# Mutating an antibody Fv against an endoribonuclease L-PSP family protein

The target is an endoribonuclease L-PSP family protein from Acetobacteraceae.

Target sequence: MISPFIQSHTPDNNPHGGHYSHCCTAGGFVFISGQLPITKEGIKLVNVSFEEQVKQVLENINECLISANTTRNMLAQIRVYITDVDNWPIFDKIYADWIGGHKPARAVLNVPQLHYGVAIEAEAVALVAS

Starting Fv, with each chain numbered sequentially: VH: DVQLQESGPSLVKPSQTLSLTCSVTGDSVSKKGWSWIRKFPGNRLEYMGYVHKTGRTLYNPSLKSRISITRDTSKNQYYLDLNSVTTEDTATYYCANQTLYYWGQGTLVTVSA VL: DIVLTQSPATLSVTPGNSVSLSCRASQSIGNGVHWYQQKSHESPRLLIKYADRLMSGIPSRFSGSGSGTDFTLSINSVETEDFGMYFCQQEFSLPLTFGGGTKLEIK

This is the structural model for those sequences.
């Protein structure tokens, strides 16, 4: 049964490519699918620095927030997956700048591998702006 | 390419409703989100509000219940209604897409007795 | 609301010289700033997203930098077509807000 209160959103500059939505709105929340460091042109940032991959993933999350009519200060939760725990401090510094004065729930987890061989993926939940 | 064009009266009397139309070509009003922005004399820009592709609206709290943004998908247009205007609402009004990348040319609306 | 303060209000420059325009946010907004140019009788034109991402079709003499509360738009070797108003805009928190603008004019 498909719920009539679940709405899928796709950023204007990011084509849908699989069996999932980029984000969905339900119950006053926005659920953001795992974002990979893939540019709006579809380029997978495999052979760039971890820093550039982080920036791209955070940008992709921001584009999902906008497509769902909300902004990053409405983030409630972010879950981050990295393939090298030694990159944790690098992620933390870039994230701290990006999130500004806001403090959503956060988990940063080390995983063996990510799709395409990228170094980072992140998913998030936000409140829908009203 | 996406093009937006504002239309409507250039003069509105105080206490009346300011009503503007944005005509969109090169994209579908029903598949995207669309915004209204205004520029006051003195170059101050104000984001007024937006209608999402689902039909949900978001309004700047400074405009509260005075603003209404609607759309007509069969005409590929969306609209601004601003109620109970005063001379403080004199501005150039722009329609734009959700990301504020595509803008209309702007239309000056003067509120004067 | 997040207040963006642009300075200077007016900047006079001889073509060929370089300039920097400032935008300061009332709170940390990460990289959540965009820059627009508006020439007389035209609509705003998006130059830079996310503080430093140059938009397609914008000349490479434009660049952006900064994060947190302090942001800069730089124009290397100003050309006559660059004169006009420049606005920063934040996308960190609703409602979206704009700076008061910097007028770039010929000296």
């Amino acid at each position: 049964m498909i719920s009539p209160f679940i709405q899928s959103h796709t950023p204007d500059n990011n084509p849908h490519g699989g069996h999932y939505s980029h984000c969905c709105t339900a119950g006053g929340f926005v659920f953001i699918s795992g974002q990979l460091p893939i540019t709006k042109e579809g380029i997978k940032l495999v052979n760039v620095s971890f820093e550039e991959q982080v920036k791209q993933v955070l940008e992709n999350i921001n584009e999902c927030l906008i497509s769902a009519n909300t902004t990053r200060n409405m983030l409630a939760q972010i879950r981050v997956y990295i393939t090298d725990v030694d990159n944790w401090p690098i992620f933390d510094k870039i994230y701290a700048d990006w999130i500004g004065g806001h403090k959503p729930a956060r988990a940063v987890l080390n995983v063996p591998q990510l799709h395409y061989g990228v170094a980072i993926e992140a998913e998030a939940v936000a409140l829908v702006a009203s | 390419d996406v093009q937006l064009q504002e239309s409507g009266p250039s003069l509105v009397k105080p206490s009346q409703t300011l009503s503007l139309t944005c005509s969109v070509t090169g994209d579908s009003v029903s598949k995207k989100g669309w915004s209204w922005i205004r520029k006051f004399p003195g170059n101050r820009l104000e984001y007024m509000g937006y209608v999402h592709k689902t039909g949900r609206t978001l309004y700047n709290p400074s405009l509260k219940s005075r603003i209404s943004i609607t759309r007509d998908t069969s005409k590929n247009q969306y609209y601004l209604d601003l109620n109970s205007v005063t001379t403080e609402d004199t501005a150039t009004y722009y329609c734009a897409n959700q990301t504020l990348y595509y803008w209309g040319q702007g239309t000056l609306v003067t509120v004067s007795a | 609301d997040i207040v963006l303060t642009q300075s200077p209000a007016t900047l006079s420059v001889t073509p060929g010289n370089s300039v920097s325009l400032s935008c300061r946010a009332s709170q940390s907004i990460g990289n959540g700033v965009h820059w627009y140019q508006q020439k007389s009788h035209e609509s705003p034109r998006l130059l830079i997203k996310y503080a430093d991402r140059l938009m397609s079709g914008i000349p490479s003499r434009f660049s952006g930098s900064g994060s947190g509360t302090d942001f800069t738009l730089s124009i290397n070797s100003v050309e006559t077509e660059d004169f006009g108003m420049y606005f920063c805009q934040q996308e960190f928190s609703l409602p979206l807000t704009f700076g008061g603008g910097t007028k770039l004019e010929i000296k």

All structures and binding effects described here come from computational prediction rather than experiment.

## Heavy-chain Lys53→His; light-chain Ser28→His and Gly32→Asp

This variant outperforms the starting design in silico. In CDR-H2, Lys53 only grazes the target, whereas His53 packs against and hydrogen-bonds to target His9. In CDR-L1, His28 rests on target Asp97 and Gly100, and Asp32 supplies a carboxylate that glycine lacks, forming a salt bridge with target Arg72. Any of these could contribute, and all three mutations enter the running best.

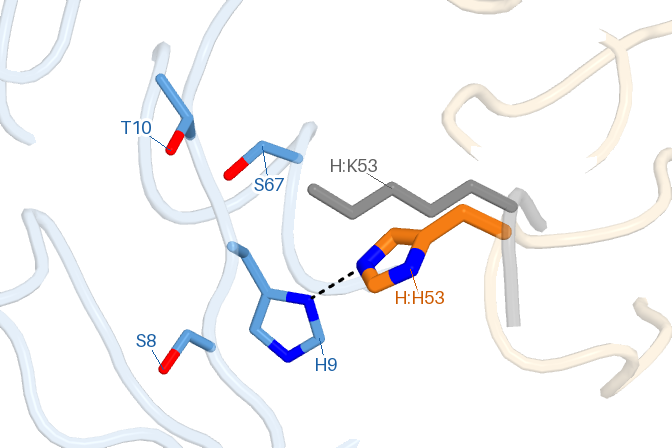
Heavy-chain Lys53→His near target Ser8, His9 and Thr10, with the old side chain gray, the new one orange and target residues blue. Throughout, dashed lines are the polar contacts of just the one model drawn; the text goes by what most predictions agree on, which may be fewer bonds.

## Light-chain His28→Ser and Ser93→Ala

The modelled interaction gets stronger, and both mutations carry forward. Restored Ser28 still touches target Gly100 but leaves Asp97, suggesting that the histidine is dispensable. In CDR-L3, Ala93 trades a hydrogen bond to target Asn73 for simple packing. The contacts do not readily explain the gain.

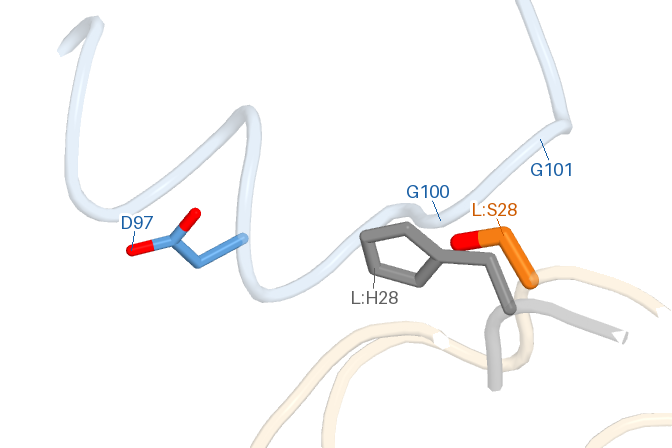
Light-chain His28→Ser beside target Asp97, Gly100 and Gly101.

## Heavy-chain Arg56→Lys; light-chain Phe92→Leu

This pair underperforms the running best by a wide margin in silico, yielding no reliable pose. Arg56 in CDR-H2 has little contact to lose. Phe92 in CDR-L3, however, packs against target Arg72 and Asn73 and makes a backbone hydrogen bond to Asn73. Leucine is hydrophobic but lacks a broad, flat ring, making it the likelier cause.

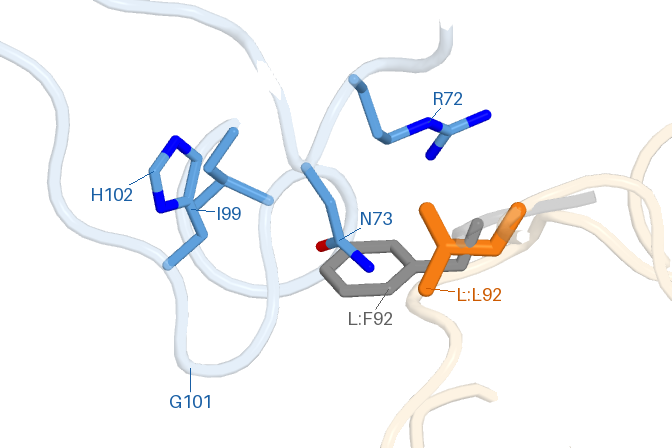
Light-chain Phe92→Leu near target Arg72, Asn73 and Ile99.

## Heavy-chain Arg56→Lys; light-chain Glu91→Arg and Phe92→Asn

The modelled interaction gets much weaker. Asn92 retains the backbone bond to target Asn73 but none of the ring's packing, so that bond alone seems insufficient. Neighboring Arg91 still touches target Ile66 but loses glutamate's hydrogen bond to Asn62. Lys56 makes no lasting contact, and light-chain Lys49, in the framework, switches its salt bridge from target Glu63 to Glu59.

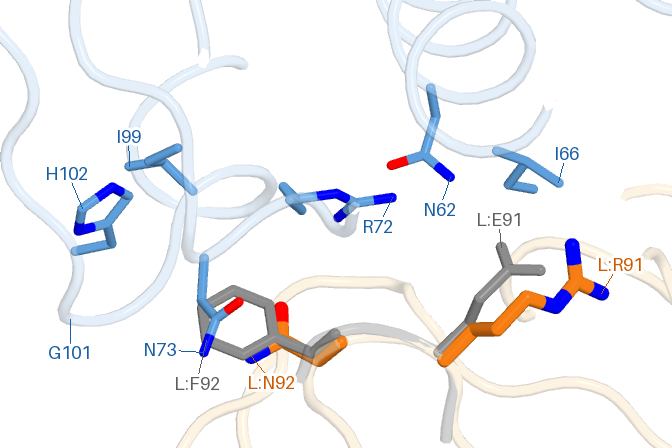
Light-chain Phe92→Asn and Glu91→Arg with target Asn62, Ile66, Arg72 and Asn73.

## Light-chain Tyr50→Ala, Glu91→Asn and Phe92→Thr

In silico, this variant badly underperforms and finds no dependable placement. In the running best, Tyr50 of CDR-L2 lies against target Glu59 and Asn62 and hydrogen-bonds to Asn62 and Glu63. Removing its ring while also shrinking positions 91 and 92 probably strips away too much contact surface.

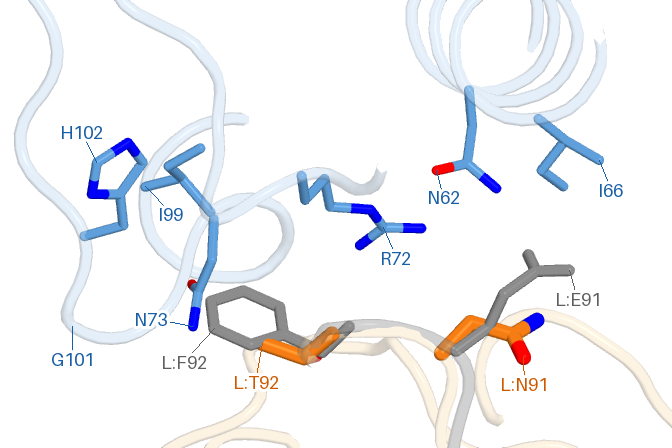
Light-chain Phe92→Thr and Glu91→Asn near target Asn62, Ile66, Arg72 and Asn73.

## Heavy-chain Tyr50→Val and Leu58→Asn

Here the modelled interaction gets stronger, and both CDR-H2 mutations join the running best. Valine largely gives up tyrosine's packing on target Asn69, while Asn58, like leucine, merely brushes Asn69, Ala129 and Ser130. Heavy-chain His52 gains packing on target Ala68. Less bulk may let the loop settle better, though neither mutation is tested alone.

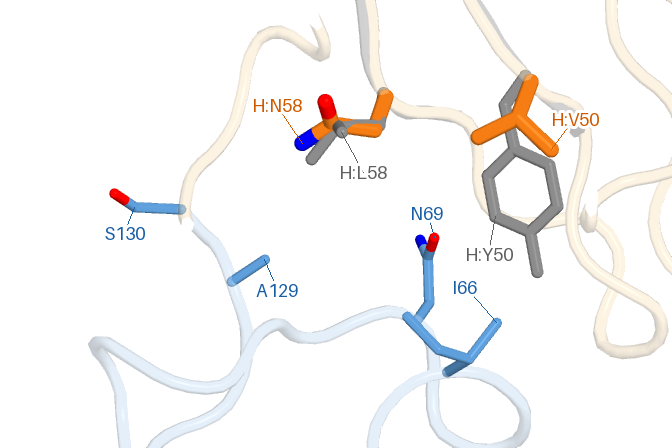
Heavy-chain Leu58→Asn and Tyr50→Val beside target Asn69, Ala129 and Ser130.

## Heavy-chain Val50→Tyr; light-chain Glu91→Tyr and Ala93→Ser

The combination underperforms the running best in silico. Restored Tyr50 and Ser93 hydrogen-bond to target Asn69 and Asn73, respectively, and Tyr91 packs on target Ile66 and Thr71. However, glutamate's bond to target Asn62 disappears, as does the salt bridge from light-chain Lys49 to target Glu63. The new contacts apparently do not compensate.

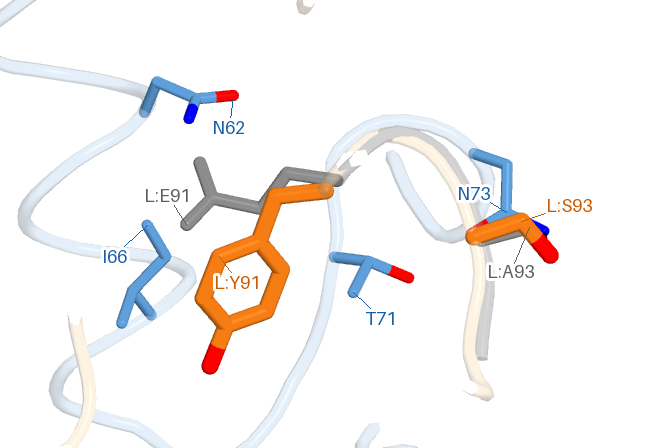
Light-chain Glu91→Tyr and Ala93→Ser with target Asn62, Ile66, Thr71 and Asn73.

## Light-chain Gly30→Leu, Asp32→Glu and Phe92→Ser

The modelled interaction becomes far weaker, with no trustworthy pose. Gly30 in CDR-L1 sits close to target residues 97–100, where leucine may not fit. Glu32 keeps the charge that pairs with target Arg72 but lengthens its reach, and Ser92 removes the ring. Each could play a part.

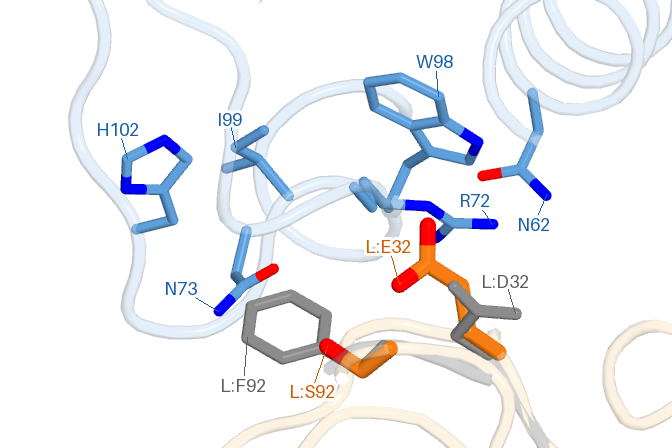
Light-chain Phe92→Ser and Asp32→Glu, laid onto the earlier design's pose near target Asn62, Arg72 and Asn73.

## Heavy-chain Asn58→Phe; light-chain Asn31→Asp and Lys49→Leu

These mutations leave the modelled interaction much weaker. In CDR-L1, Asp31 turns a hydrogen bond with target Arg72 into a salt bridge but loses the backbone bond to target Asp97, perhaps because like charges repel. Uncharged Leu49 cannot pair with target Glu63, and Phe58 hardly reaches the target. New heavy-chain contacts with target Asp12 do not offset the losses.

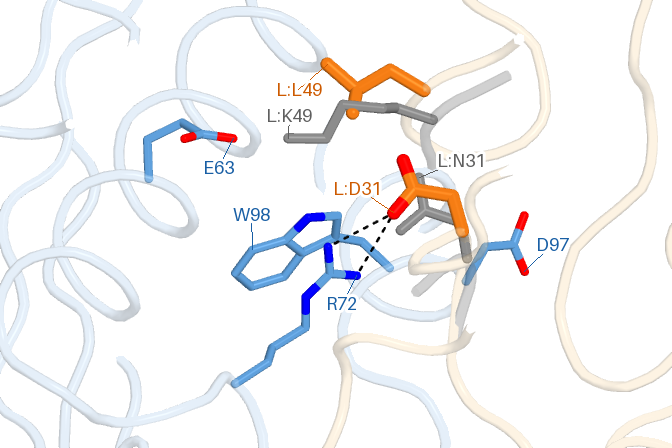
Light-chain Asn31→Asp and Lys49→Leu with target Glu63, Arg72 and Asp97.

## Heavy-chain Thr54→Tyr; light-chain Phe92→His

This variant severely underperforms in silico, and its placement is uncertain. Thr54 in CDR-H2 packs on target Gln7, where tyrosine may be too bulky. His92 keeps a ring beside target Arg72 and Asn73, but a smaller, more polar one that may substitute poorly for phenylalanine.

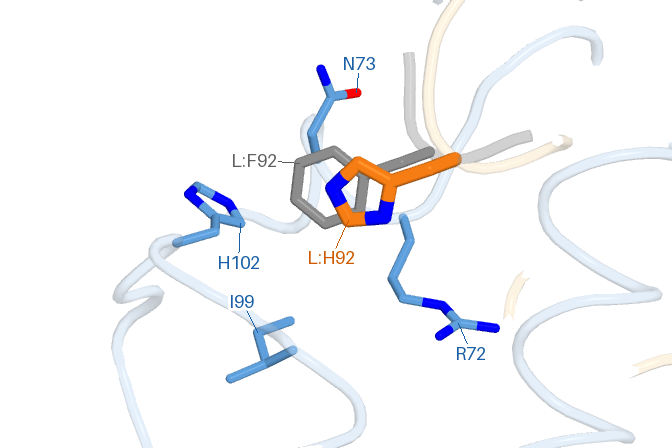
Light-chain Phe92→His near target Arg72, Asn73, Ile99 and His102.

## Light-chain Asp32→Asn, Met55→Glu and Ala93→Ser

The modelled interaction gets weaker. Neutral Asn32 still packs on target Arg72 and gains a hydrogen bond to Asn62, but the salt bridge is gone. Ser93 packs on target Asn73 as alanine does. Position 55 in CDR-L2 stays clear of the target, although its new charge might distract light-chain Lys49, which releases target Glu63.

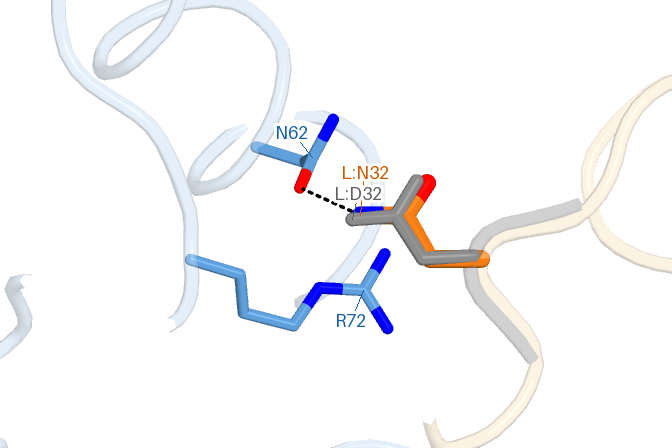
Light-chain Asp32→Asn beside target Asn62 and Arg72.

## Heavy-chain His52→Asp; light-chain Tyr50→Glu and Ala93→Leu

A far weaker modelled interaction results, without a credible pose. His52 in CDR-H2 hydrogen-bonds to the backbone of target Ser67 and packs on Ala68 and Asn69, roles that aspartate probably fills poorly. Glu50 would put negative charge next to target Glu59 and Glu63, and Leu93 may crowd target Asn73.

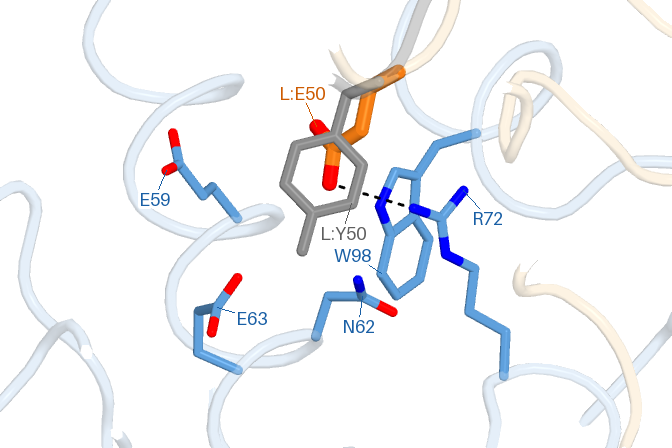
Light-chain Tyr50→Glu near target Glu59, Asn62 and Glu63.

## Light-chain Arg53→Tyr and Leu94→Phe

The pair greatly underperforms in silico. Arg53 in CDR-L2 forms salt bridges with target Glu52 and Glu59, whereas neutral tyrosine holds no stable contact. In CDR-L3, Phe94 only skims target Thr71, which leucine packs against. Light-chain contacts with target Asn62 and Asp97 also fall away, suggesting a wider disturbance.

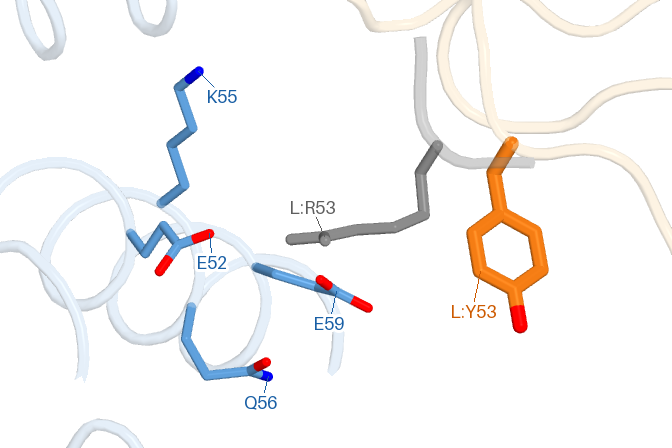
Light-chain Arg53→Tyr with target Glu52, Lys55, Gln56 and Glu59.

## Light-chain Tyr50→Asn and Glu91→Arg

The modelled interaction is essentially unchanged, so the running best stays. Asn50 loses tyrosine's packing and hydrogen bonds, and Arg91 keeps only the packing on target Ile66. Light-chain Lys49 moves from target Glu63 to Glu59, and light-chain Phe92 gains contact with target His102. This tolerance of Arg91 points toward Phe92→Asn in the earlier variant containing both.

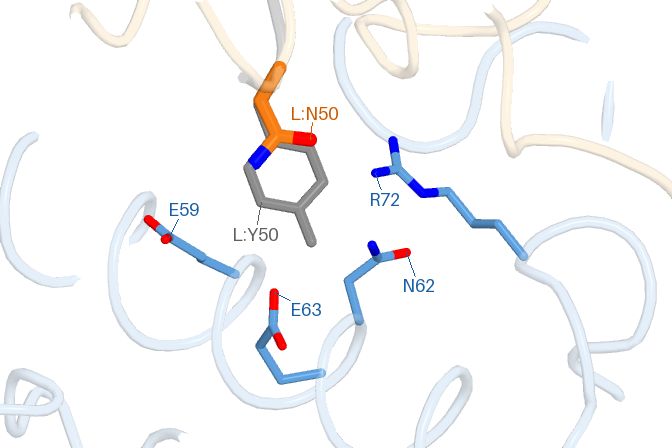
Light-chain Tyr50→Asn near target Glu59, Asn62, Glu63 and Arg72.

## Heavy-chain Asn58→Gln; light-chain Ala93→Asn

Against the running best, this variant underperforms in silico. The longer Gln58 reaches the backbone of target Asn69 with a hydrogen bond, and Asn93 still packs on target Asn73. Light-chain Glu91 loses its bond to target Asn62, but other variants tolerate that loss, so the contacts leave the decline largely unexplained.

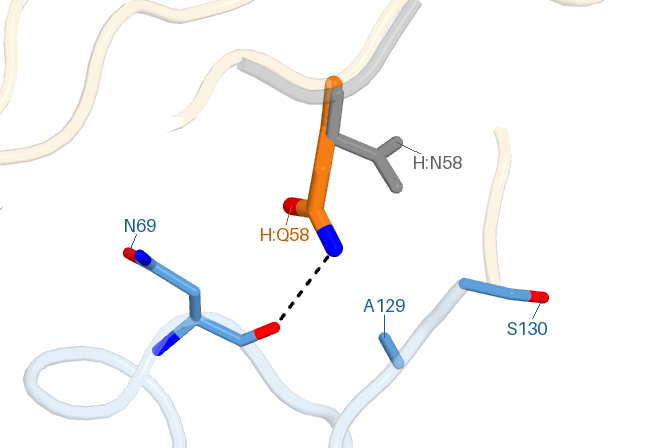
Heavy-chain Asn58→Gln beside target Asn69, Ala129 and Ser130.

## Light-chain Asp32→Thr and Tyr50→Ser

In silico, the variant is about level with the running best and does not replace it. Thr32 packs on target Arg72 without a salt bridge, and Ser50 loses steady contact with the target. Light-chain Phe92 again picks up target His102, which may compensate. Neither Asp32 nor Tyr50 appears indispensable.

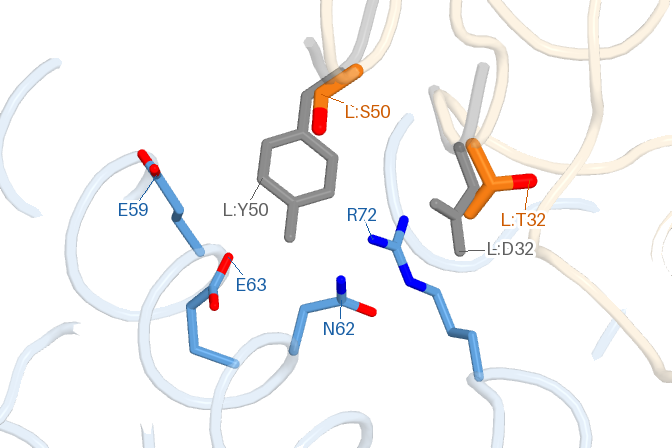
Light-chain Tyr50→Ser and Asp32→Thr with target Glu59, Asn62, Glu63 and Arg72.

## Light-chain Tyr50→His and Phe92→Trp

The modelled interaction gets weaker. His50 hydrogen-bonds to target Glu59 and Asn62 but lacks tyrosine's packing. Trp92 preserves the contacts with target Arg72 and Asn73, adds packing on Ile99 and His102, and gains a backbone bond to Thr71. Meanwhile, heavy-chain Thr54 leaves target Gln7. The decline is milder than with other Phe92 replacements, consistent with a preference for a large aromatic ring.

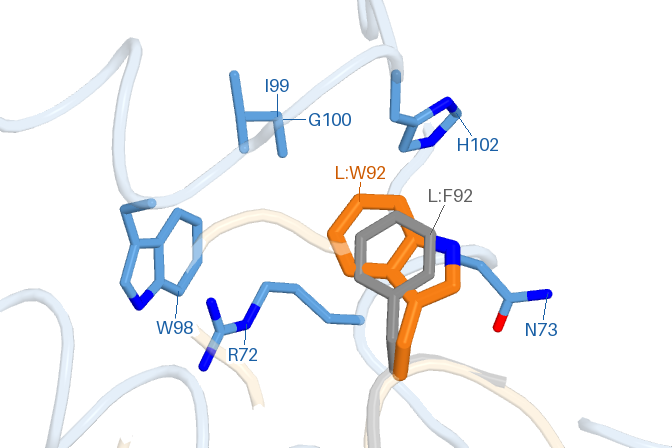
Light-chain Phe92→Trp near target Arg72, Asn73, Ile99 and His102.

## The final design

The overall best is the variant that introduces heavy-chain Tyr50→Val and Leu58→Asn. It also carries heavy-chain Lys53→His and light-chain Gly32→Asp and Ser93→Ala. It far outperforms the starting design in silico, with a confidently predicted interface.

Final sequence: VH: DVQLQESGPSLVKPSQTLSLTCSVTGDSVSKKGWSWIRKFPGNRLEYMGVVHHTGRTNYNPSLKSRISITRDTSKNQYYLDLNSVTTEDTATYYCANQTLYYWGQGTLVTVSA VL: DIVLTQSPATLSVTPGNSVSLSCRASQSIGNDVHWYQQKSHESPRLLIKYADRLMSGIPSRFSGSGSGTDFTLSINSVETEDFGMYFCQQEFALPLTFGGGTKLEIK

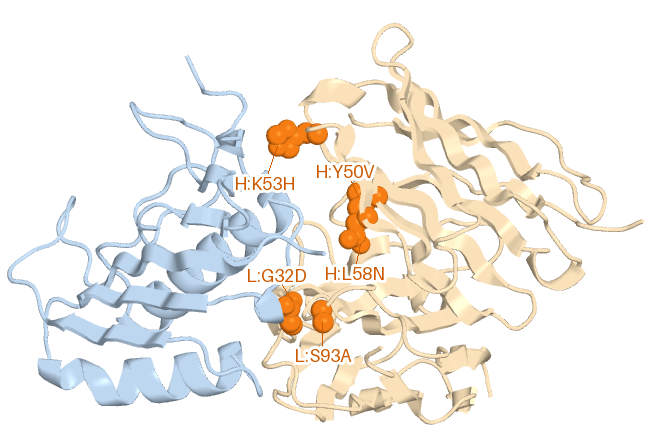
The final complex, with the target pale blue, the binder pale orange and side chains that differ from the start as orange spheres.

## What this target wants from a binder

Because every variant combines mutations, preferences at single positions remain inferences. On the light chain, the predictions most consistently favor Phe92 against target Arg72 and Asn73, with small Ala93 beside it and Leu94 on target Thr71. They favor positive Lys49 and Arg53 facing target Glu52, Glu59 and Glu63, and neutral Asn31 linking target Arg72 and Asp97. Asp32, Tyr50 and Glu91 make plausible contacts around target Arg72 and Asn62, but each can be replaced in some combination without a predicted cost.

On the heavy chain, the favored design places His52 along target residues 67–69, His53 on target His9 and Thr54 on target Gln7. Lys32 pairs with target Asp12, Gln98 packs on target Ile66, and positions 50 and 58 stay compact.

The predictions argue against smaller or polar side chains at light-chain 92, against removing the positive charges at light-chain 49 and 53, and against placing acids beside the target's own acidic residues. They give no reason to chase extra hydrogen bonds at the expense of the established contacts.